# Varying a nanobody against an OmpR/PhoB-type domain

The starting design was a 114-residue nanobody, modelled against an OmpR/PhoB-type domain-containing protein from the Terrabacteria group. All structures and binding effects described here were computed, and none was measured.

Target: MTFKDLTLNLATYQATVGSAPIDLTYMEYELLRFFVTNSGRVWSREQLLSRVWGYDYFGGARTVDVHVRRLRAKLGEERASWIATVRSVGYRFG

Starting nanobody: QVQLQESGGGLVQAGGSLRLSCAASGSISSIIHMGWYRQAPGKQREFVAISLPYKNKVAGSVKGRFTISRDNAKNTVYLQMNSLEPEDTAVYYCNVFADEYEYWGQGTQVTVSA

The two are predicted to dock like this:
């Protein structure tokens, strides 16, 4: 699975950008994979929590924010913009 | 603040079993997920298993051999490792996401001799 210079290995849950590995946790990997698979769609924090973590809307909307922040940092400054904040709504990829 | 205590590692012959434990203590409102990663010398840290509120997942390389479970009353996650192979030799790290913070254990060595 690829998006620009990002490569996701679906068997190992590992990711690279431009051939350099990025050290993602499983949940960071799964959130990123969900974003890549659904590029261009806007997702609320509750939708992301439900779709990625499997929660039924109890607690943890901040869980999504923390993981997005970590993903942006791990992707690096130039690639962090792939995950866009849609103010008052949530997040979009691409 | 949360502290993690890992235990259960050691030296074992190929084909043997070990059970790793990781207990989280301190000021905890909720644990979102708990899991295990491992890192062999000179290799990238890799995912092993995760326990989510409604499902568990193990890496494909250990599927059928490793089982993750958790005791929510004790805030403890376990990794049952069966049919161990020399390739499973690594430092195993507990990972816990609680409240808004991520915590890593200090690591426990698992060595599988041929």
């Amino acid at each position: 699975m690829t998006f620009k210079d990002l490569t996701l290995n679906l068997a190992t849950y590992q990711a690279t950008v431009g051939s350099a590995p990025i050290d993602l946790t499983y949940m960071e990997y799964e959130l990123l994979r969900f974003f890549v698979t659904n590029s261009g769609r806007v997702w609320s924090r509750e939708q992301l929590l439900s779709r990625v973590w499997g929660y039924d809307y109890f607690g943890g909307a901040r869980t999504v924010d923390v993981h997005v922040r970590r993903l942006r940092a791990k992707l690096g400054e130039e690639r962090a913009s792939w995950i866009a904040t849609v103010r008052s709504v949530g997040y979009r990829f691409g | 603040q949360v502290q993690l205590q890992e235990s259960g590692g050691g030296l074992v012959q190929a084909g043997g079993s070990l059970r790793l434990s990781c207990a989280a203590s301190g000021s905890i409102s909720s644990i979102i997920h708990m899991g295990w990663y491992r890192q062999a010398p000179g290799k990238q840290r890799e995912f092993v298993a995760i326990s989510l509120p409604y499902k568990n997942k193990v890496a494909g390389s250990v599927k059928g051999r490793f089982t993750i479970s958790r005791d929510n009353a004790k805030n403890t996650v376990y990794l049952q490792m069966n049919s161990l192979e020399p390739e499973d030799t690594a430092v195993y790290y507990c990972n816990v996401f609680a409240d808004e913070y991520e915590y890593w254990g200090q690591g426990t060595q698992v060595t599988v001799s041929a």

Residues are numbered sequentially along each chain, without an antibody numbering scheme. The nanobody's framework and CDR2 covered the target's Tyr13, Thr25, Tyr26 and Met27, while framework Arg45 formed a salt bridge with target Asp23. CDR1 and CDR2 leaned on target Tyr55, and CDR3 lay along the helix running from target Arg62 to Arg70. Every replacement below was made in the nanobody, on the best sequence so far, called the working design.

## The CDR loops and the target's helical face

The first variant combined I32V, K57G, F97V and D99V. Ile32 had bound target Tyr55, Lys57 had hydrogen-bonded to target Tyr13 and rested on Tyr13 and Tyr26, Phe97 had covered the helix at Thr63, Val66 and His67, and Asp99 had grazed Thr63. The result was a large predicted loss. Val32 and Val99 found target Tyr57 and Arg62 respectively, but Gly57 held nothing and Val97 hardly reached the helix. The shorter side chains probably left too much surface uncovered.

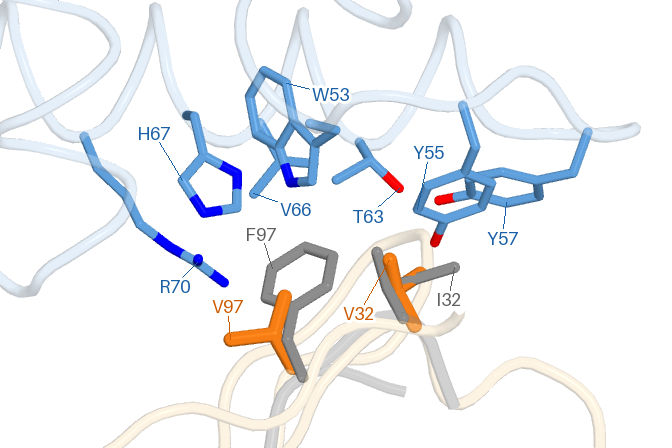
I32V and F97V near target Tyr55, Tyr57 and His67, with old side chains gray, new ones orange and target residues blue. In every panel, a dashed line is a polar contact in that particular model; the discussion ignores those that don't recur across predictions.

I50F, P53V, K57M and F97Y came next. Ile50 had sat on target Tyr26 and Met27, and Pro53 on target Tyr55, with Lys57 and Phe97 placed as before. The set was predicted to be very harmful. No reliable pose emerged, so contacts could not explain the loss.

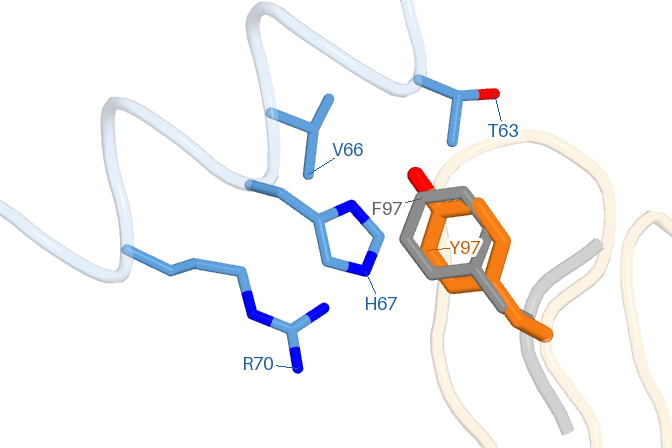
F97Y beside target Thr63, Val66, His67 and Arg70.

F97M changed only the ring lying on target Thr63, Val66 and His67. It was predicted to weaken binding. Met97 kept Val66 and His67 but let go of Thr63, suggesting that a flexible chain covers this patch less well than a broad ring.

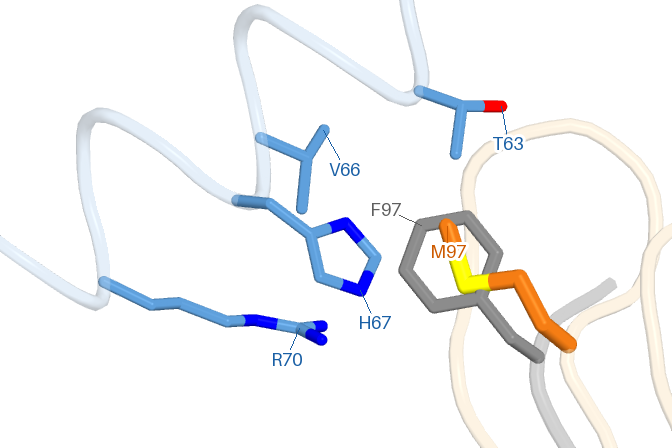
F97M beside target Thr63, Val66 and His67.

Another variant carried H33Y, P53S, K55R and E102Y. His33 had touched target Met27, Pro53 had touched target Tyr55, and Lys55 had no steady partner. Glu102 had paired with target Arg70 while lying near the like-charged Glu28. This variant outperformed the start in silico and became the working design.

Tyr33 packed against target Met27, Trp53 and His67, hydrogen-bonding to the histidine. Tyr102 covered target Thr25, His67 and Arg70, with hydrogen bonds to Thr25 and His67. Ser53 and Arg55 made only glancing contact. The tyrosines, each offering a ring and a hydroxyl, plausibly drove the gain, though neither was introduced alone.

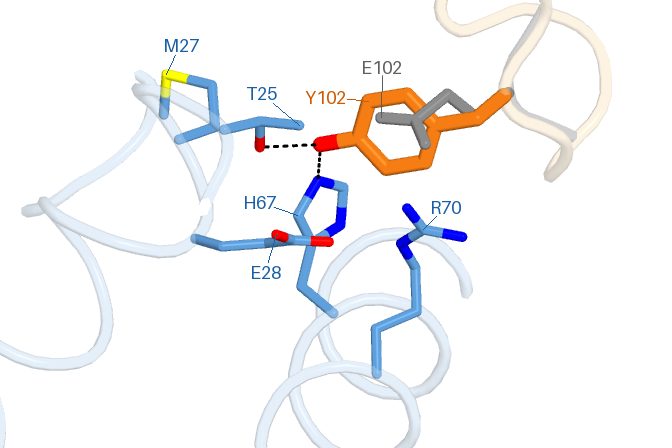
E102Y among target Thr25, Glu28, His67 and Arg70.

Y102D then replaced the tyrosine spanning target Thr25, His67 and Arg70. It was predicted to destabilize the complex. Asp102 formed a salt bridge with Arg70, but lost the other partners and sat near target Glu28. An ion pair beside a repelling charge was apparently worth less than the ring.

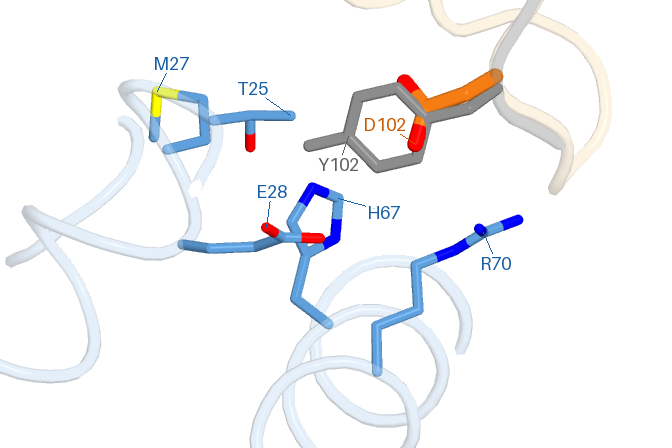
Y102D among target Thr25, Glu28, His67 and Arg70.

## Around the target's Trp53 to Phe58 stretch

I32W, R55S and A59Y were tried together. Ile32 now packed on target Tyr57 and bonded to it through the backbone, while Arg55 and Ala59 only brushed target Val52 and Tyr13 respectively. The variant underperformed badly in silico. Trp32 reached target Trp53, Asp56 and Tyr57, Tyr59 engaged target Tyr13 and Tyr26, and Ser55 was unengaged. However, the pose shifted, and the nanobody's Tyr33 lost target Trp53 and His67. The added bulk may have displaced better contacts than it made.

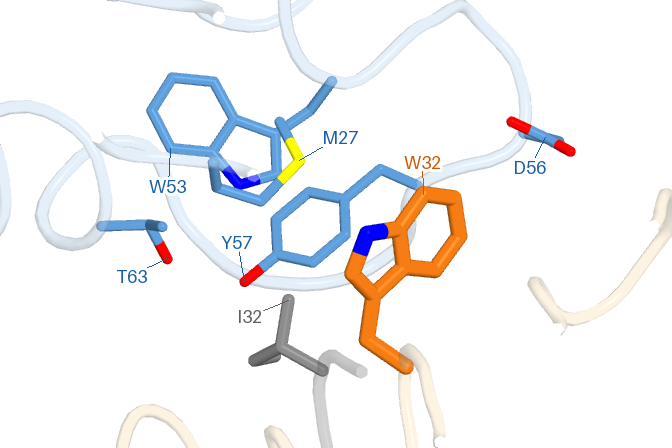
I32W near target Trp53, Asp56 and Tyr57.

L52R, R55G, F97Y and Y102W altered the leucine on target Met27, the arginine skimming target Val52, and both CDR3 rings on the helix. They were predicted to weaken binding greatly. The complex could not be modelled with confidence, which left the cause unknown.

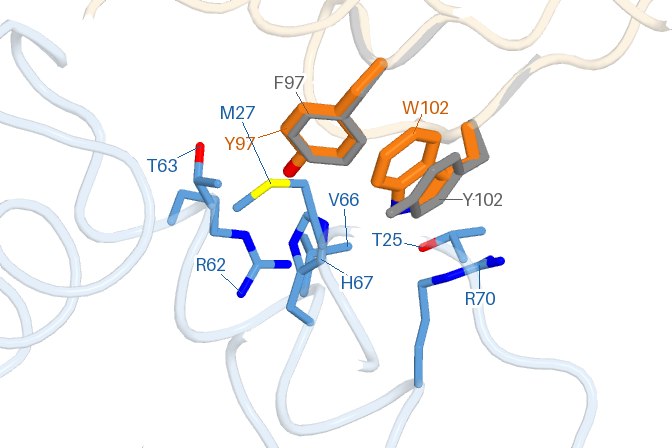
Y102W and F97Y laid onto the working design's pose, near target Thr25, Val66, His67 and Arg70.

F97Y and Y102W returned alongside L52I and Y54F. Besides those rings on the helix, this changed Leu52 on target Met27 and Tyr54 at the edge of target Asp56. A predicted loss followed. Ile52 added target Tyr57, and Phe54 packed on target Asp56 and Phe58. On the helix, though, Tyr97 retained only His67, while Trp102 lay on Val66, His67 and Arg70 without the former hydrogen bonds. Larger rings may fit this face less well.

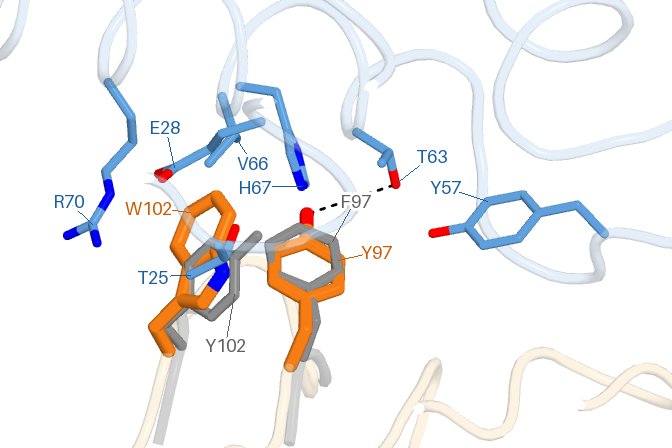
Y102W and F97Y near target Thr25, Val66, His67 and Arg70.

I32E exchanged only the isoleucine resting on target Tyr57. It was predicted to be helpful and was carried forward. Glu32 still packed on that ring and hydrogen-bonded to target Tyr57 and Thr63, while the nanobody's Tyr33 traded packing on target Trp53 and His67 for Tyr57. A long side chain with a polar tip seemed to suit these hydroxyl-bearing neighbors.

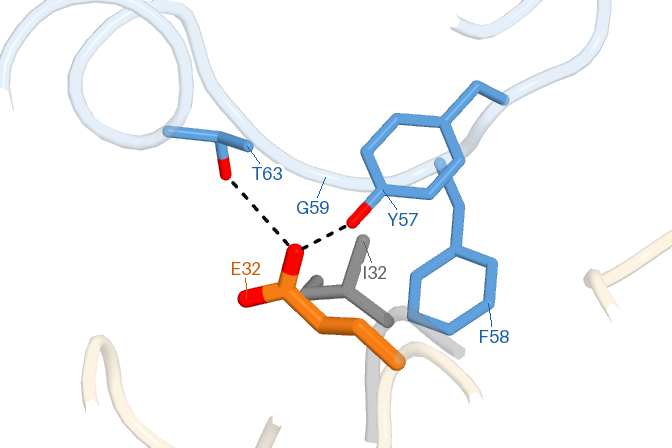
I32E beside target Tyr57, Phe58 and Thr63.

In the working design, Tyr33 now touched target Met27, Tyr57 and His67, Ser53 lay on target Phe58, and Arg55 bonded to the backbone of target Trp53. Changing them by Y33K, S53G and R55Y was predicted to destabilize the complex severely. Without a trustworthy pose, no single replacement could be blamed.

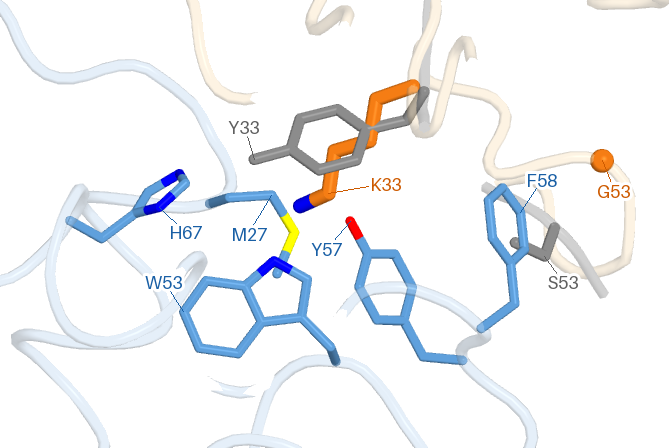
Y33K and S53G laid onto the working design's pose, near target Met27, Tyr57, Phe58 and His67.

R55L by itself removed the arginine bonded to target Trp53. It was predicted to be harmless but no better, so Arg55 stayed. Leu55 found no lasting partner, and the nanobody's Tyr54 took over the bond to that backbone, perhaps compensating.

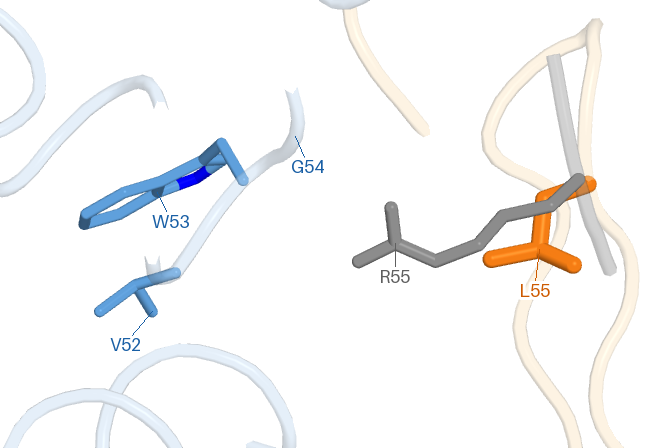
R55L beside target Val52, Trp53 and Gly54.

## CDR3 and the flanking contacts

Y54R, F97V and Y102Q replaced the tyrosine grazing target Asp56 and both rings over target His67. This was predicted to be very harmful. Arg54 still only grazed Asp56, Val97 and Gln102 scarcely met the target, and the nanobody's Arg45 lost its salt bridge to target Asp23. Uncovering the helix was the likeliest cause.

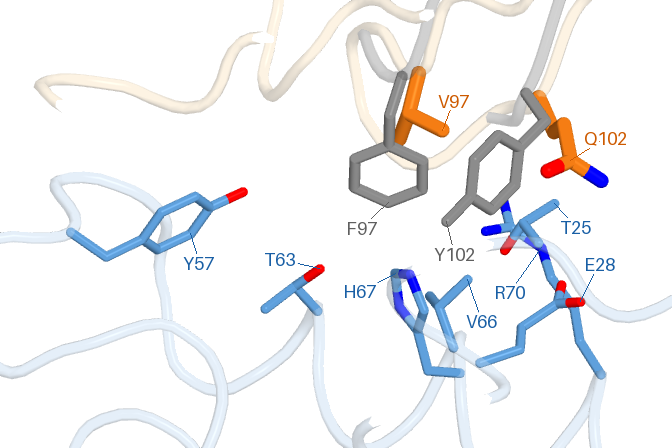
Y102Q and F97V near target Thr25, His67 and Arg70.

E32Q, Y54F and Y102F followed. Glu32 had hydrogen-bonded to target Tyr57 and Thr63, Tyr54 had brushed target Asp56, and Tyr102 had hydrogen-bonded to target Thr25 and His67. The variant performed about equally in silico and was not adopted. Those hydrogen bonds disappeared, but Gln32 still packed on Tyr57, Phe54 stayed near Asp56, and Phe102 covered His67 and Arg70. Shape may therefore matter more than the polar tips, although new contacts from the nanobody's Tyr33, Leu52 and Ser53 could have offset a cost.

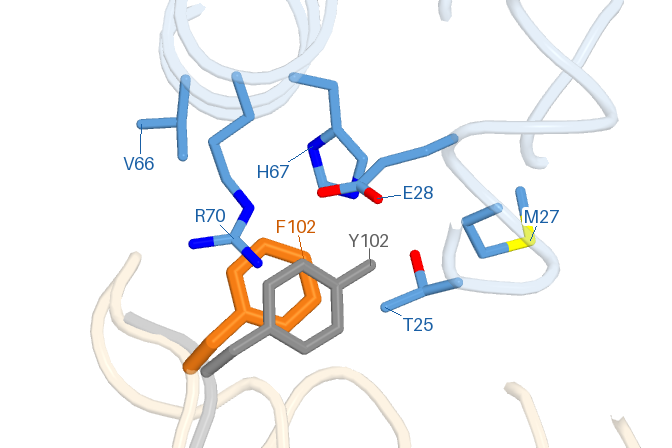
Y102F near target Thr25, His67 and Arg70.

I50L, N56T and Y101S changed the isoleucine on target Tyr26 and Met27 and two residues without steady partners. They were predicted to strengthen binding and entered the working design. Leu50 kept the same neighbors, and Thr56 and Ser101 remained unengaged. Elsewhere, the nanobody's Tyr33 gained packing and a hydrogen bond with target Trp53, Leu52 reached target Tyr57, and Glu32 released target Thr63. A subtle reseating may have helped, but the replaced residues' own contacts did not explain the gain.

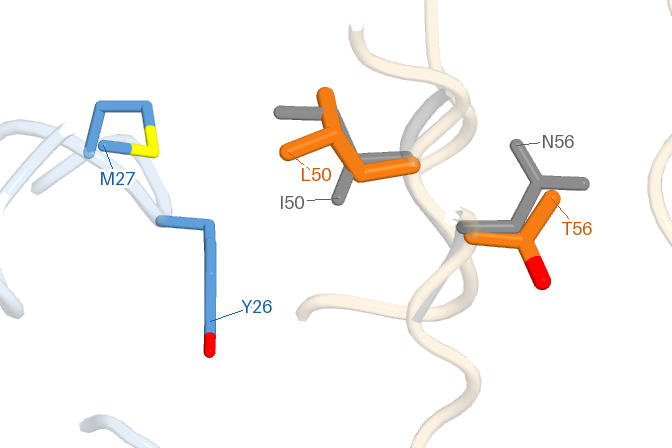
I50L and N56T, with target Tyr26 and Met27.

K57I, N95Q and Y102E altered the lysine on target Tyr13 and Tyr26, an asparagine just reaching target Thr25, and the tyrosine across target Thr25, His67 and Arg70. The variant underperformed in silico. Ile57 kept only Tyr26, Gln95 remained marginal, and Glu102 paired with Arg70 near target Glu28. The nanobody's Tyr33 also lost target Trp53. The acid at 102 probably carried the same drawbacks as aspartate had.

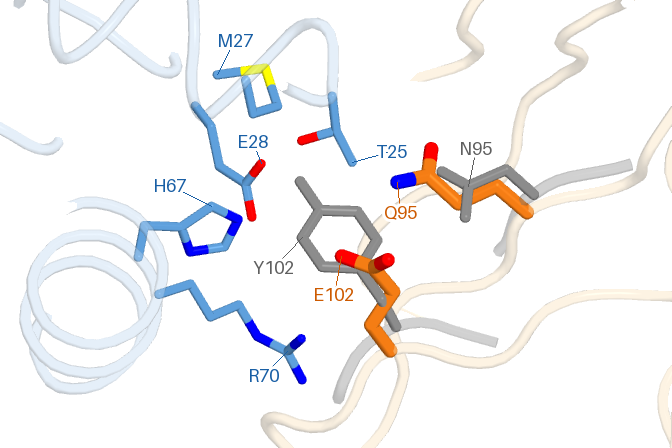
Y102E and N95Q near target Thr25, Glu28 and Arg70.

K57I was also combined with F97R and Y102D, replacing the lysine on target Tyr13 and Tyr26 and both rings on the helix. The outcome was a large predicted loss. Ile57 again held only Tyr26, and Asp102 paired with target Arg70. Arg97 hydrogen-bonded to target Thr63 but sat close to the like-charged Arg70, and the nanobody's Tyr33 lost its bonds to target Trp53 and His67. Charged groups seemed poor substitutes for aromatic packing here.

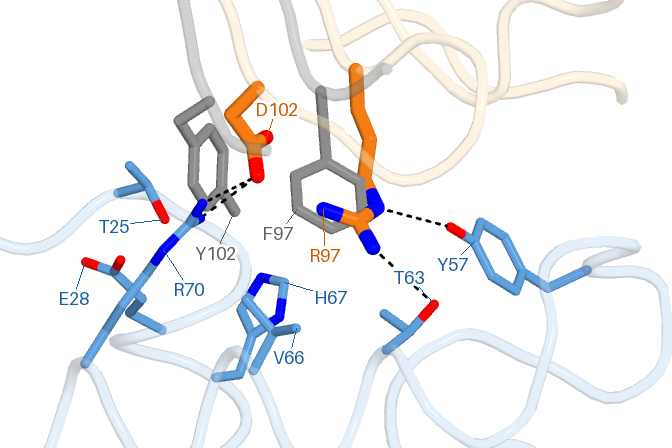
F97R and Y102D near target Thr63, His67 and Arg70.

## What this target wants from a binder

The best design carried I32E, H33Y, I50L, P53S, K55R, N56T, Y101S and E102Y. It far outperformed the start in silico, and its interface was modelled with confidence.

Final nanobody: QVQLQESGGGLVQAGGSLRLSCAASGSISSIEYMGWYRQAPGKQREFVALSLSYRTKVAGSVKGRFTISRDNAKNTVYLQMNSLEPEDTAVYYCNVFADESYYWGQGTQVTVSA

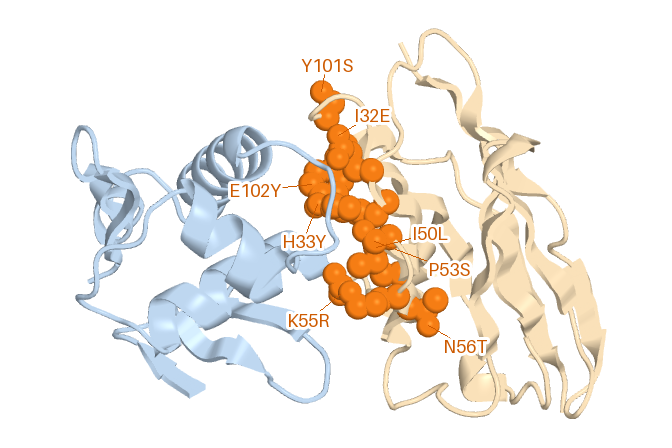
The whole final complex, with the target pale blue, the nanobody pale orange and side chains that differ from the start as orange spheres.

The predictions favored aromatic side chains around target His67: phenylalanine at nanobody position 97 over Thr63 and Val66, tyrosine or possibly phenylalanine at 102 against Arg70, and tyrosine at 33 reaching Met27 and Trp53. They also favored glutamate, or perhaps glutamine, at nanobody position 32 against target Tyr57.

Across the target's Tyr13 to Met27 surface, the best design used Leu50 and Leu52 for hydrophobic packing, with framework Tyr37, Gln44, Arg45 and Phe47 alongside. Its Lys57 joined target Tyr13 and Tyr26, and every variant lacking that lysine lost ground in silico, though always with other replacements present. Nanobody position 55 tolerated leucine.

The predictions disfavored replacing the nanobody's Phe97, and placing an acid at 102, where pairing with target Arg70 meant lying near Glu28. Tryptophan at nanobody position 32 or 102 appeared only in losing combinations, where its new contacts came with the loss of established ones.